Scientist: The target is a DUF3247 family protein from Rhodanobacteraceae: MGRIAEKVYTDPRDVARLERFVEELAINARVRVHTTSGVVEGVVMVTPTVQVFRDAADNEGINGTVKLEDARQPGWSGLVWLGDIERVEHLDSVTIGATRA

The starting design is a 76-residue minibinder: DRFYRALRLLYREVVEQLEFILDQESDSVEILGYSISFSVDDSDGGLLIGTLDYTWKFKGVTYTHRQSFARWYRNR

Structure prediction before any mutation:
Amino acid sequence: MGRIAEKVYTDPRDVARLERFVEELAINARVRVHTTSGVVEGVVMVTPTVQVFRDAADNEGINGTVKLEDARQPGWSGLVWLGDIERVEHLDSVTIGATRA
Amino acid sequence: DRFYRALRLLYREVVEQLEFILDQESDSVEILGYSISFSVDDSDGGLLIGTLDYTWKFKGVTYTHRQSFARWYRNR
């Protein structure tokens, strides 16, 4: 049994949308990810990548996951499907850049 | 010590992901190549980064991806 996802995408416009989220989810970034089922907040400890999955009807298509962790919740990890993301909010992107520049 | 422990855990995590990717090979997904690399950001918190690059083929289309993993090796 291969990798299973609830949704898979084959339309180039959908794949391009997923790839834009990949670009937004940089390693070690603290983010708030707004999804179709709610909000997940954490630090990107494993960056996402798009991969081939199969849905319940055995259709092949593209999706991906990102893994978030939160130091305030030890042992917790949030797995978010790229296809479920509506938008990504960066929470601390300004401070580090300003001090290094 | 803490650096070596963090590096060992990071290496294991990257290799486990690679093994998972290789195990997903099928009639429609072919793994063409891969490489693993590690780097250290010895700034304020001491961050180890592992990178998995891989190339795969799906329905005649070739994809190249980079996936990064991070672990802190000093107190954060």
């Amino acid at each position: 049994m291969g990798r299973i996802a609830e949704k898979v995408y084959t339309d180039p416009r959908d794949v391009a949308r997923l790839e834009r989220f990949v670009e937004e989810l940089a390693i070690n970034a603290r983010v708030r990810v707004h999804t179709t089922s709610g909000v997940v907040e954490g630090v990107v400890m494993v960056t996402p990548t798009v991969q081939v999955f199969r849905d319940a009807a055995d259709n092949e298509g593209i999706n991906g996951t990102v893994k978030l962790e939160d130091a305030r919740q030890p042992g917790w990890s949030g797995l978010v499907w790229l296809g479920d993301i509506e938008r990504v909010e960066h929470l601390d992107s300004v401070t580090i850049g300003a001090t290094r520049a | 010590d803490r650096f070596y422990r963090a590096l060992r855990l990071l290496y294991r995590e990257v290799v486990e992901q690679l093994e998972f990717i290789l195990d997903q090979e099928s009639d429609s997904v072919e793994i063409l190549g891969y490489s693993i690399s590690f780097s250290v950001d010895d700034s304020d918190g001491g961050l180890l980064i592992g990178t998995l690059d891989y190339t795969w083929k799906f329905k005649g289309v070739t994809y190249t991806h980079r996936q990064s993993f991070a672990r802190w090796y000093r107190n954060r």

How does it sit on the target?

Colleague: Its third strand pairs with the target backbone, binder S68 with target T47 and binder A70 with target M45, while binder Q67 and F69 rest against target V46. Further along, binder W56, F58 and Y63 cover a hydrophobic patch formed by target V50, V52 and I62. These structures, and all the outcomes we discuss, are computed rather than measured.

Scientist: Take that as the template, to be replaced whenever a mutant does better. Is E25S+D44N+W56F likely to gain or lose affinity?

Colleague: It is predicted to gain, and becomes the template. In the binder's second strand, W56 lies against target V50, Q51 and V52; the smaller phenylalanine trades Q51 for I62, perhaps fitting the nonpolar patch better. In the binder's loops, S25 makes no lasting contact and N44 only grazes target N28. No substitution can be credited alone.

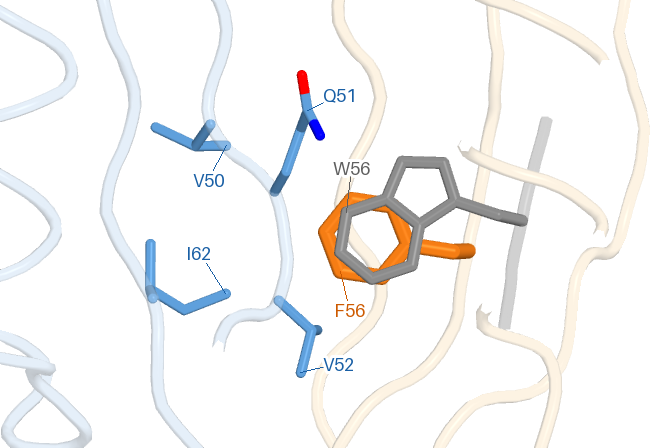
W56F with target V50, Q51, V52 and I62, showing the old side chain in gray, the new in orange and target residues in blue. These views use one predicted model apiece and draw its polar contacts as dashes; only those that persist from model to model count as bonds in the text.

Scientist: I'm worried Q67L might wreck binding. Should I be?

Colleague: Yes, binding is predicted to worsen sharply. This third-strand glutamine touches target V46 and T49 and hydrogen-bonds to the T47 backbone. Leucine keeps only the T49 contact, suggesting that the amide helps fasten the strand.

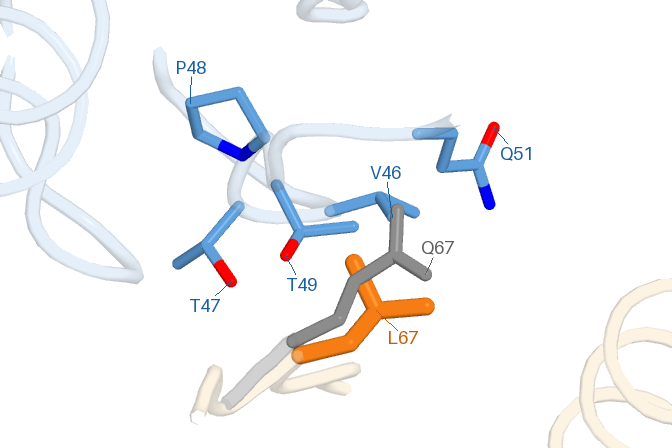
Q67L with target V46, T47, P48, T49 and Q51.

Scientist: Might Q17K+F20Y bind more poorly?

Colleague: No, predicted binding is similar, so the template stays. On the binder's helix, Y20 still lies against target R3 and adds a hydrogen bond to its backbone. Binder K17 preserves a hydrogen bond to target Q51 but brings positive charge near R3. The effects may cancel.

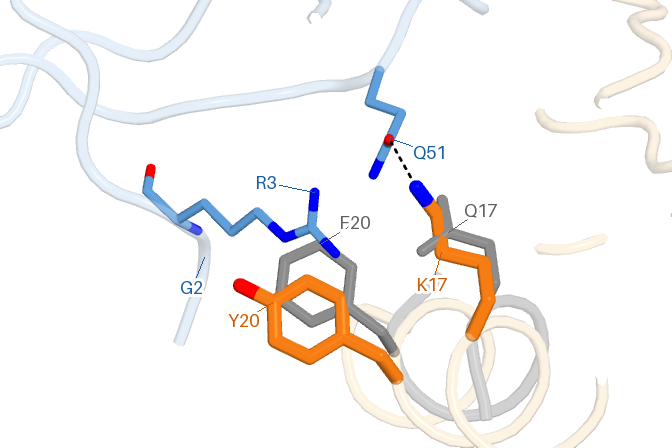
F20Y and Q17K with target G2, R3 and Q51.

Scientist: Does F69Y retain less affinity than the template?

Colleague: Yes, it is predicted to retain less. Either ring reaches from the third strand to target V46, so the contacts don't explain the loss. Possibly a hydroxyl is unwelcome beside that nonpolar side chain.

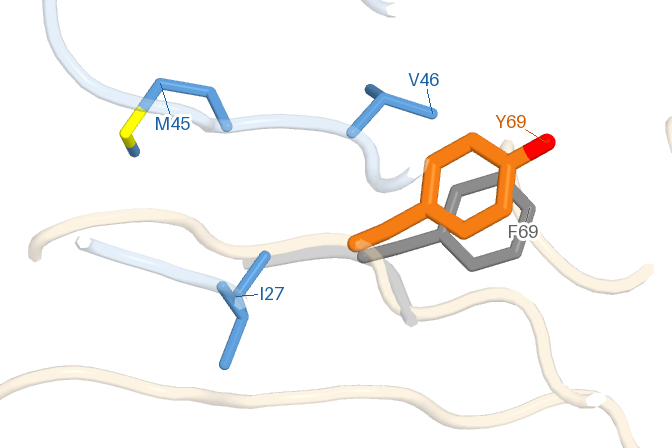
F69Y with target I27, M45 and V46.

Scientist: Assess whether Q24F+E30R is likely to gain or lose affinity.

Colleague: A gain is predicted, and both substitutions join the template. Binder loop residue 24 gives up a hydrogen bond to the target V52 backbone and lays a ring against V52 and R54. Binder S25 and S26 gain hydrogen bonds to target R54 and E60, respectively. The loop may settle better, though E30R, in the first strand, could contribute despite making no stable contact.

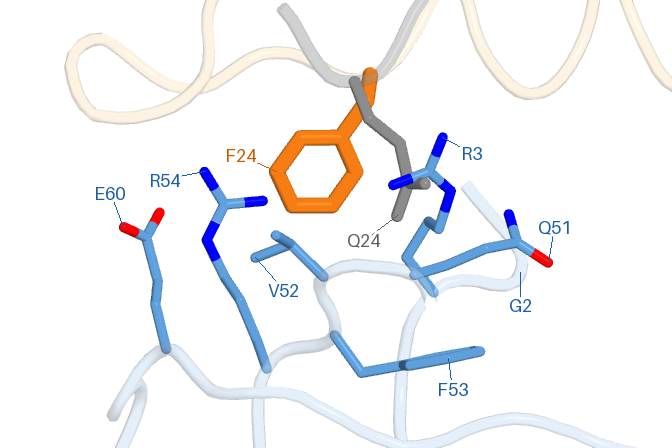
Q24F with target R3, V52, R54 and E60.

Scientist: Should I worry that Y54F+Y63N+A70L might wreck binding?

Colleague: Binding is predicted to worsen, yes. Without its hydroxyl, binder residue 54 in the second strand loses hydrogen bonds to target T49 and the V50 backbone. In the third strand, Y63N abandons target V15 and I62, while A70L keeps the backbone pairing and adds target N28. Uncovering hydrophobic surface is a plausible cause, but the substitutions aren't separated.

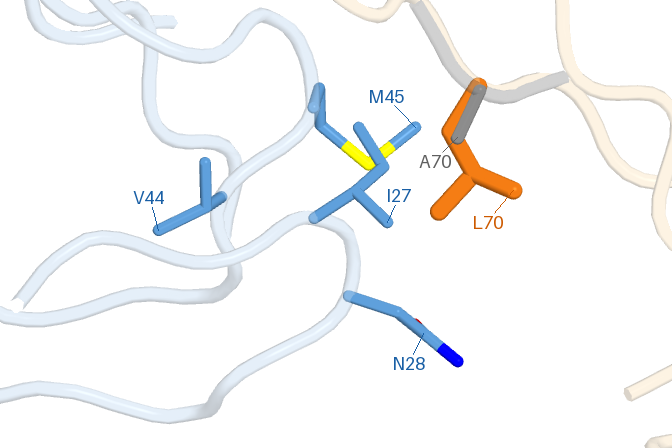
A70L with target I27, N28, V44 and M45.

Scientist: Would you expect K59R to bind more poorly?

Colleague: No, I expect similar binding, and the template keeps lysine. That loop residue only brushes target T10 and E60. Arginine rests more fully on T10 with the same charge, apparently to little effect.

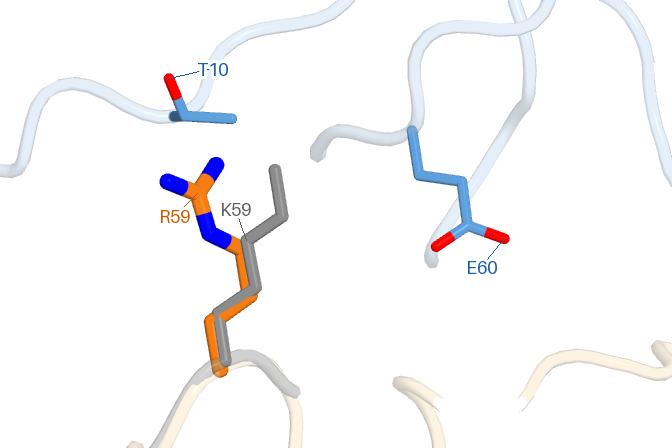
K59R with target T10 and E60.

Scientist: Does F24Y+H65R hold less affinity than the template?

Colleague: Yes, its predicted affinity is lower. Binder Y24 keeps target V52 and hydrogen-bonds to E60, but leaves target R54. In the third strand, binder R65 turns histidine's hydrogen bond with target E19 into a salt bridge and still touches V50. These polar contacts look favorable, so the loss has no clear explanation.

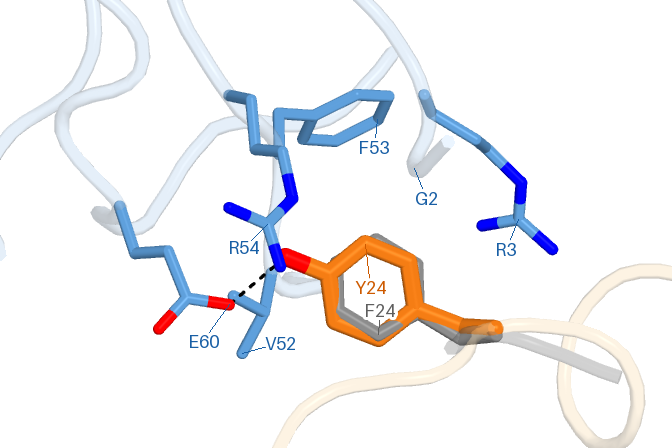
F24Y with target R3, V52, R54 and E60.

Scientist: Is Q17H+I21W likely to gain affinity or lose it?

Colleague: Likely neither; predicted affinity holds, and the template stays. On the binder's helix, H17 loses glutamine's hydrogen bond to target Q51, while the bulky W21 leans on target R3 and Q51, where isoleucine hardly reaches Q51. One change may offset the other.

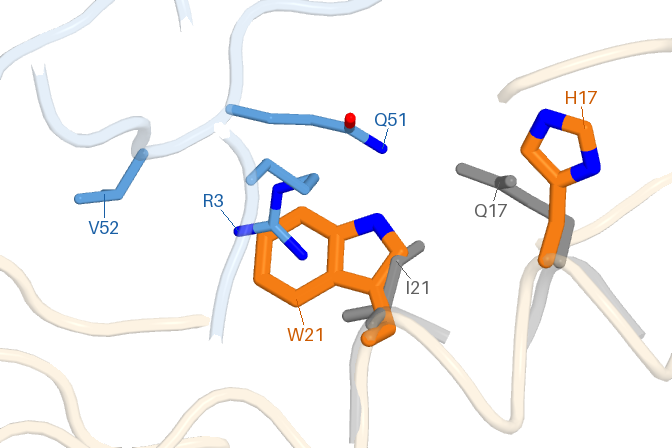
I21W and Q17H with target R3, Q51 and V52.

Scientist: I'm worried about H65G. Could it ruin binding?

Colleague: No, it is predicted to enhance binding, and it enters the template. Glycine gives up histidine's contacts with target E19 and V50 and just skims T49. Target T49 gains a hydrogen bond with the backbone of binder R66 and loses one with binder Y54. Removing the side chain may let the third strand settle more comfortably against the target.

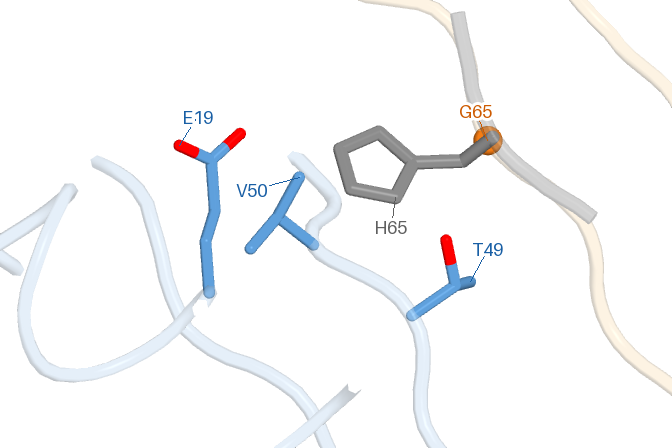
H65G with target E19, T49 and V50.

Scientist: How do you assess Y54R, as a gain or a loss?

Colleague: Neither, by prediction, so tyrosine stays. It touches target T49 and hydrogen-bonds to the V50 backbone, whereas arginine bonds to target Q51. Binder R66 loses its backbone bond, while binder E13 gains a salt bridge with target K67, possibly an even exchange.

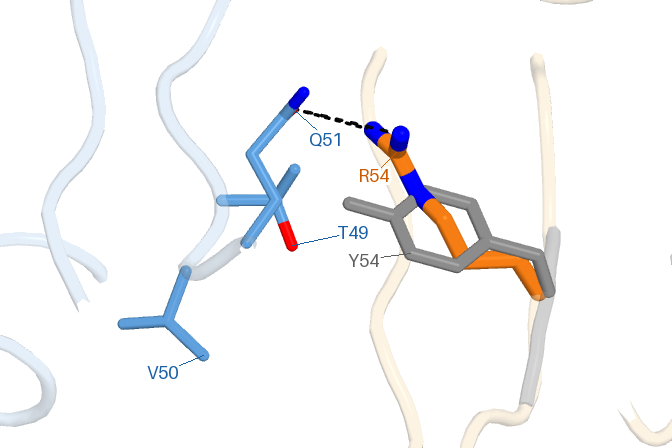
Binder Y54R with target T49, V50 and Q51.

Scientist: Should I fear that S28D spoils binding?

Colleague: No, it seems to leave predicted binding alone, and isn't carried forward. The loop serine's hydrogen bond to target E60 gives way to neighboring negative charges. That looks unfavorable, and the contacts don't explain why it is tolerated.

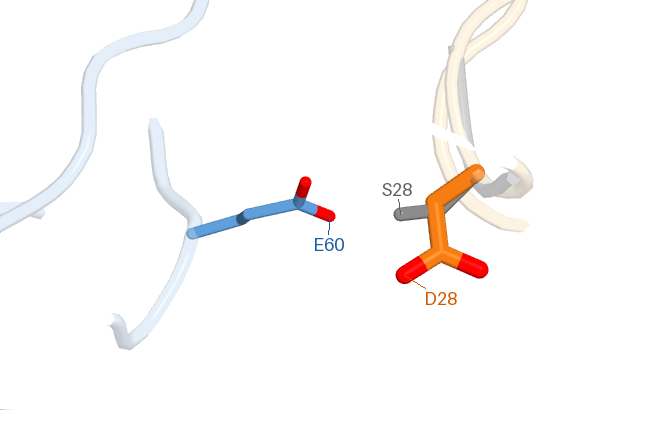
S28D with target E60.

Scientist: Might Q17F+S43E+F56Y bind the target more poorly?

Colleague: Yes, much poorer binding is expected. Binder Y56 hydrogen-bonds to the target V50 backbone but loses phenylalanine's packing against V50, V52 and I62. Binder F17 touches target Q51 without the old hydrogen bond, and binder loop residue 43 stays out of contact. Binder F24 and S25 also let go of target R54. I suspect the lost hydrophobic packing, though F56Y isn't isolated.

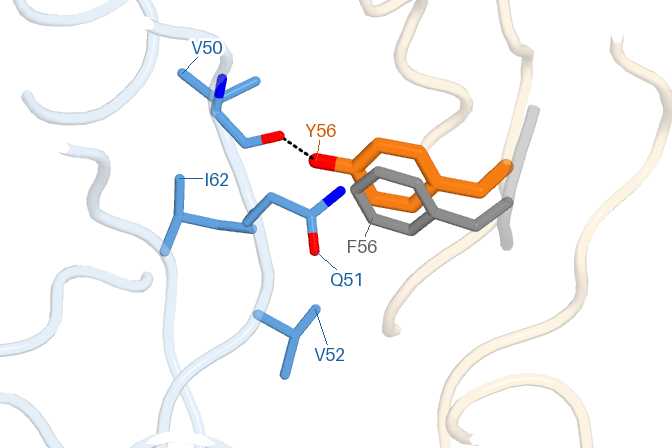
F56Y with target V50, Q51, V52 and I62.

Scientist: Does W72Y retain less affinity than the template?

Colleague: No, it is modelled to retain about the same, and tryptophan stays. Both rings reach from the third strand to target M45, which may be all this position needs. Tyrosine's added hydrogen bond to target N28 brings no evident benefit.

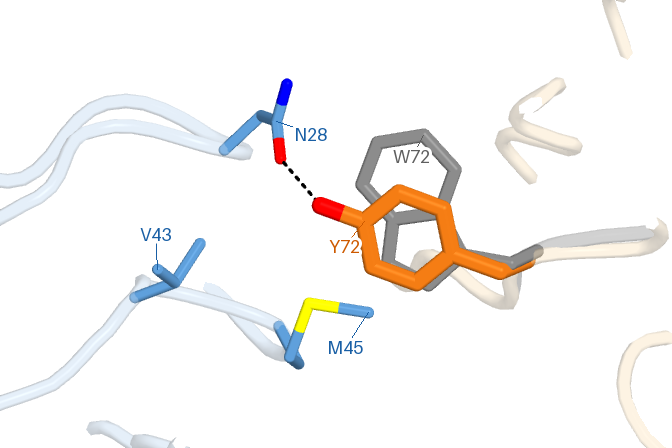
W72Y with target N28, V43 and M45.

Scientist: Assess F24S+S43E+Y54N. Does affinity rise or fall?

Colleague: Predicted affinity holds, leaving the template unchanged. Binder residue 24 loses target R3, V52 and R54, binder residue 54 loses target T49 and V50, and binder E43 makes no lasting contact. Backbone bonds from binder S25 and R66 also go, while binder F58 picks up target T10. The contacts don't account for this tolerance, but neither replaced ring seems essential here.

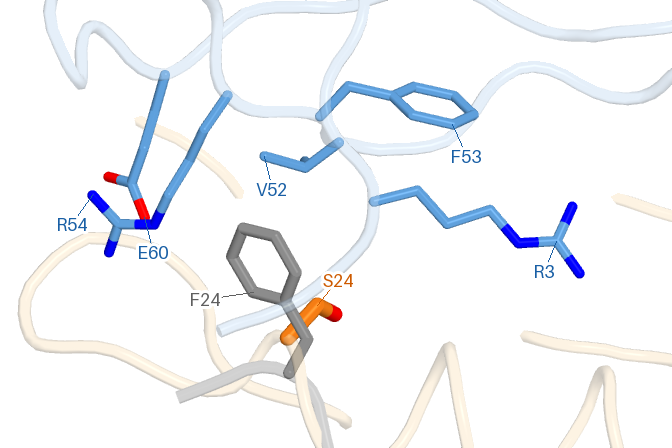
F24S with target R3, V52, F53, R54 and E60.

Scientist: I'm concerned L47R might wreck binding. Should I be?

Colleague: Yes, binding is predicted to be far worse. Both side chains reach from the binder's second strand to target N28, so the contacts offer no explanation. Perhaps the site cannot accommodate arginine's length or charge, or leucine supports the binder's own fold.

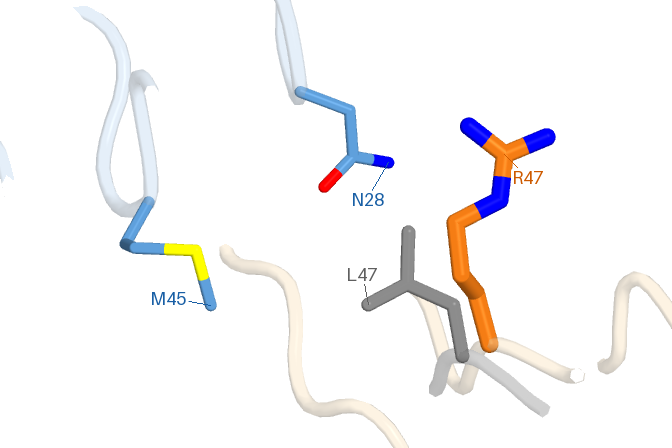
L47R with target N28 and M45.

Scientist: Might E13D be expected to bind less well?

Colleague: No, computed binding is similar, and glutamate stays. This helix residue only grazes target V46, and the shorter aspartate makes no stable contact, so there is probably little to lose.

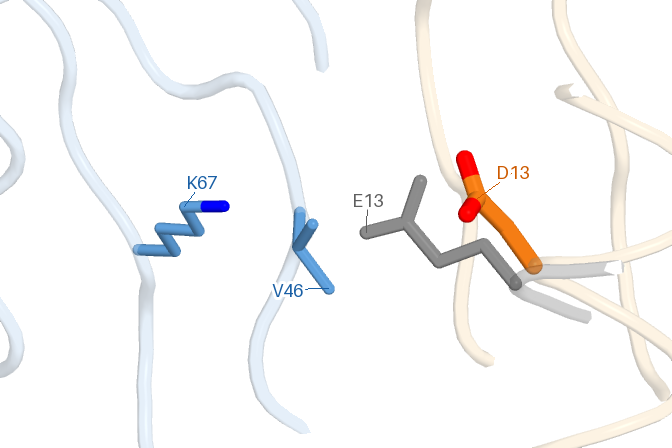
E13D with target V46 and K67.

Scientist: Does F20Y+S25P+F58I keep less affinity than the template?

Colleague: Yes, far less is predicted. In the second strand, binder F58 spans target V52, E60, G61 and I62; isoleucine reaches only V52 and I62, and binder Y63 loses I62. Binder Y20 stays on target R3, adding a hydrogen bond, and binder P25 keeps the backbone bond to target R54. Since F20Y is tolerated alongside Q17K, I suspect the missing ring at 58, though proline could also strain the loop.

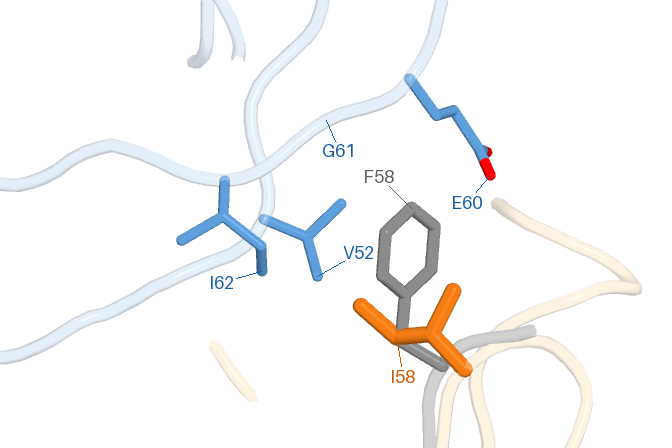
F58I with target V52, E60, G61 and I62.

Scientist: Which design comes out best overall?

Colleague: The template carrying Q24F+E25S+E30R+D44N+W56F+H65G: DRFYRALRLLYREVVEQLEFILDFSSDSVRILGYSISFSVDDSNGGLLIGTLDYTFKFKGVTYTGRQSFARWYRNR

It is predicted to bind far better than the starting design, and its interface is modelled with confidence.

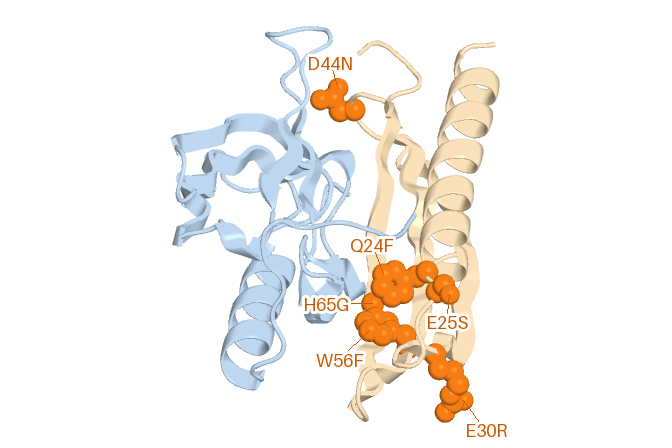
The final complex, with the target in pale blue, the binder in pale orange and side chains that differ from the start as orange spheres.

Scientist: So what does this target want from a binder?

Colleague: The predictions favor a strand paired with the backbone of target M45 and T47 through binder S68 and A70. Along that strand they prefer glycine to histidine at 65, a hydrogen-bonding glutamine at 67 and phenylalanine at 69, while either tryptophan or tyrosine serves at 72. Binder 47 does much better with leucine than arginine.

They also appear to favor aromatic cover over target V50, V52 and I62, supplied by binder F56, F58 and Y63, although that evidence comes from combined substitutions. Binder positions 13, 28, 54 and 59 tolerate change, and binder F24 seems dispensable despite its contacts.

They argue against adding a hydroxyl at binder 69 and probably 56, and, more tentatively, against removing the rings at 58 and 63. An extra side-chain hydrogen bond or salt bridge is no assurance of better predicted binding, so preserve the strand pairing and hydrophobic cover first.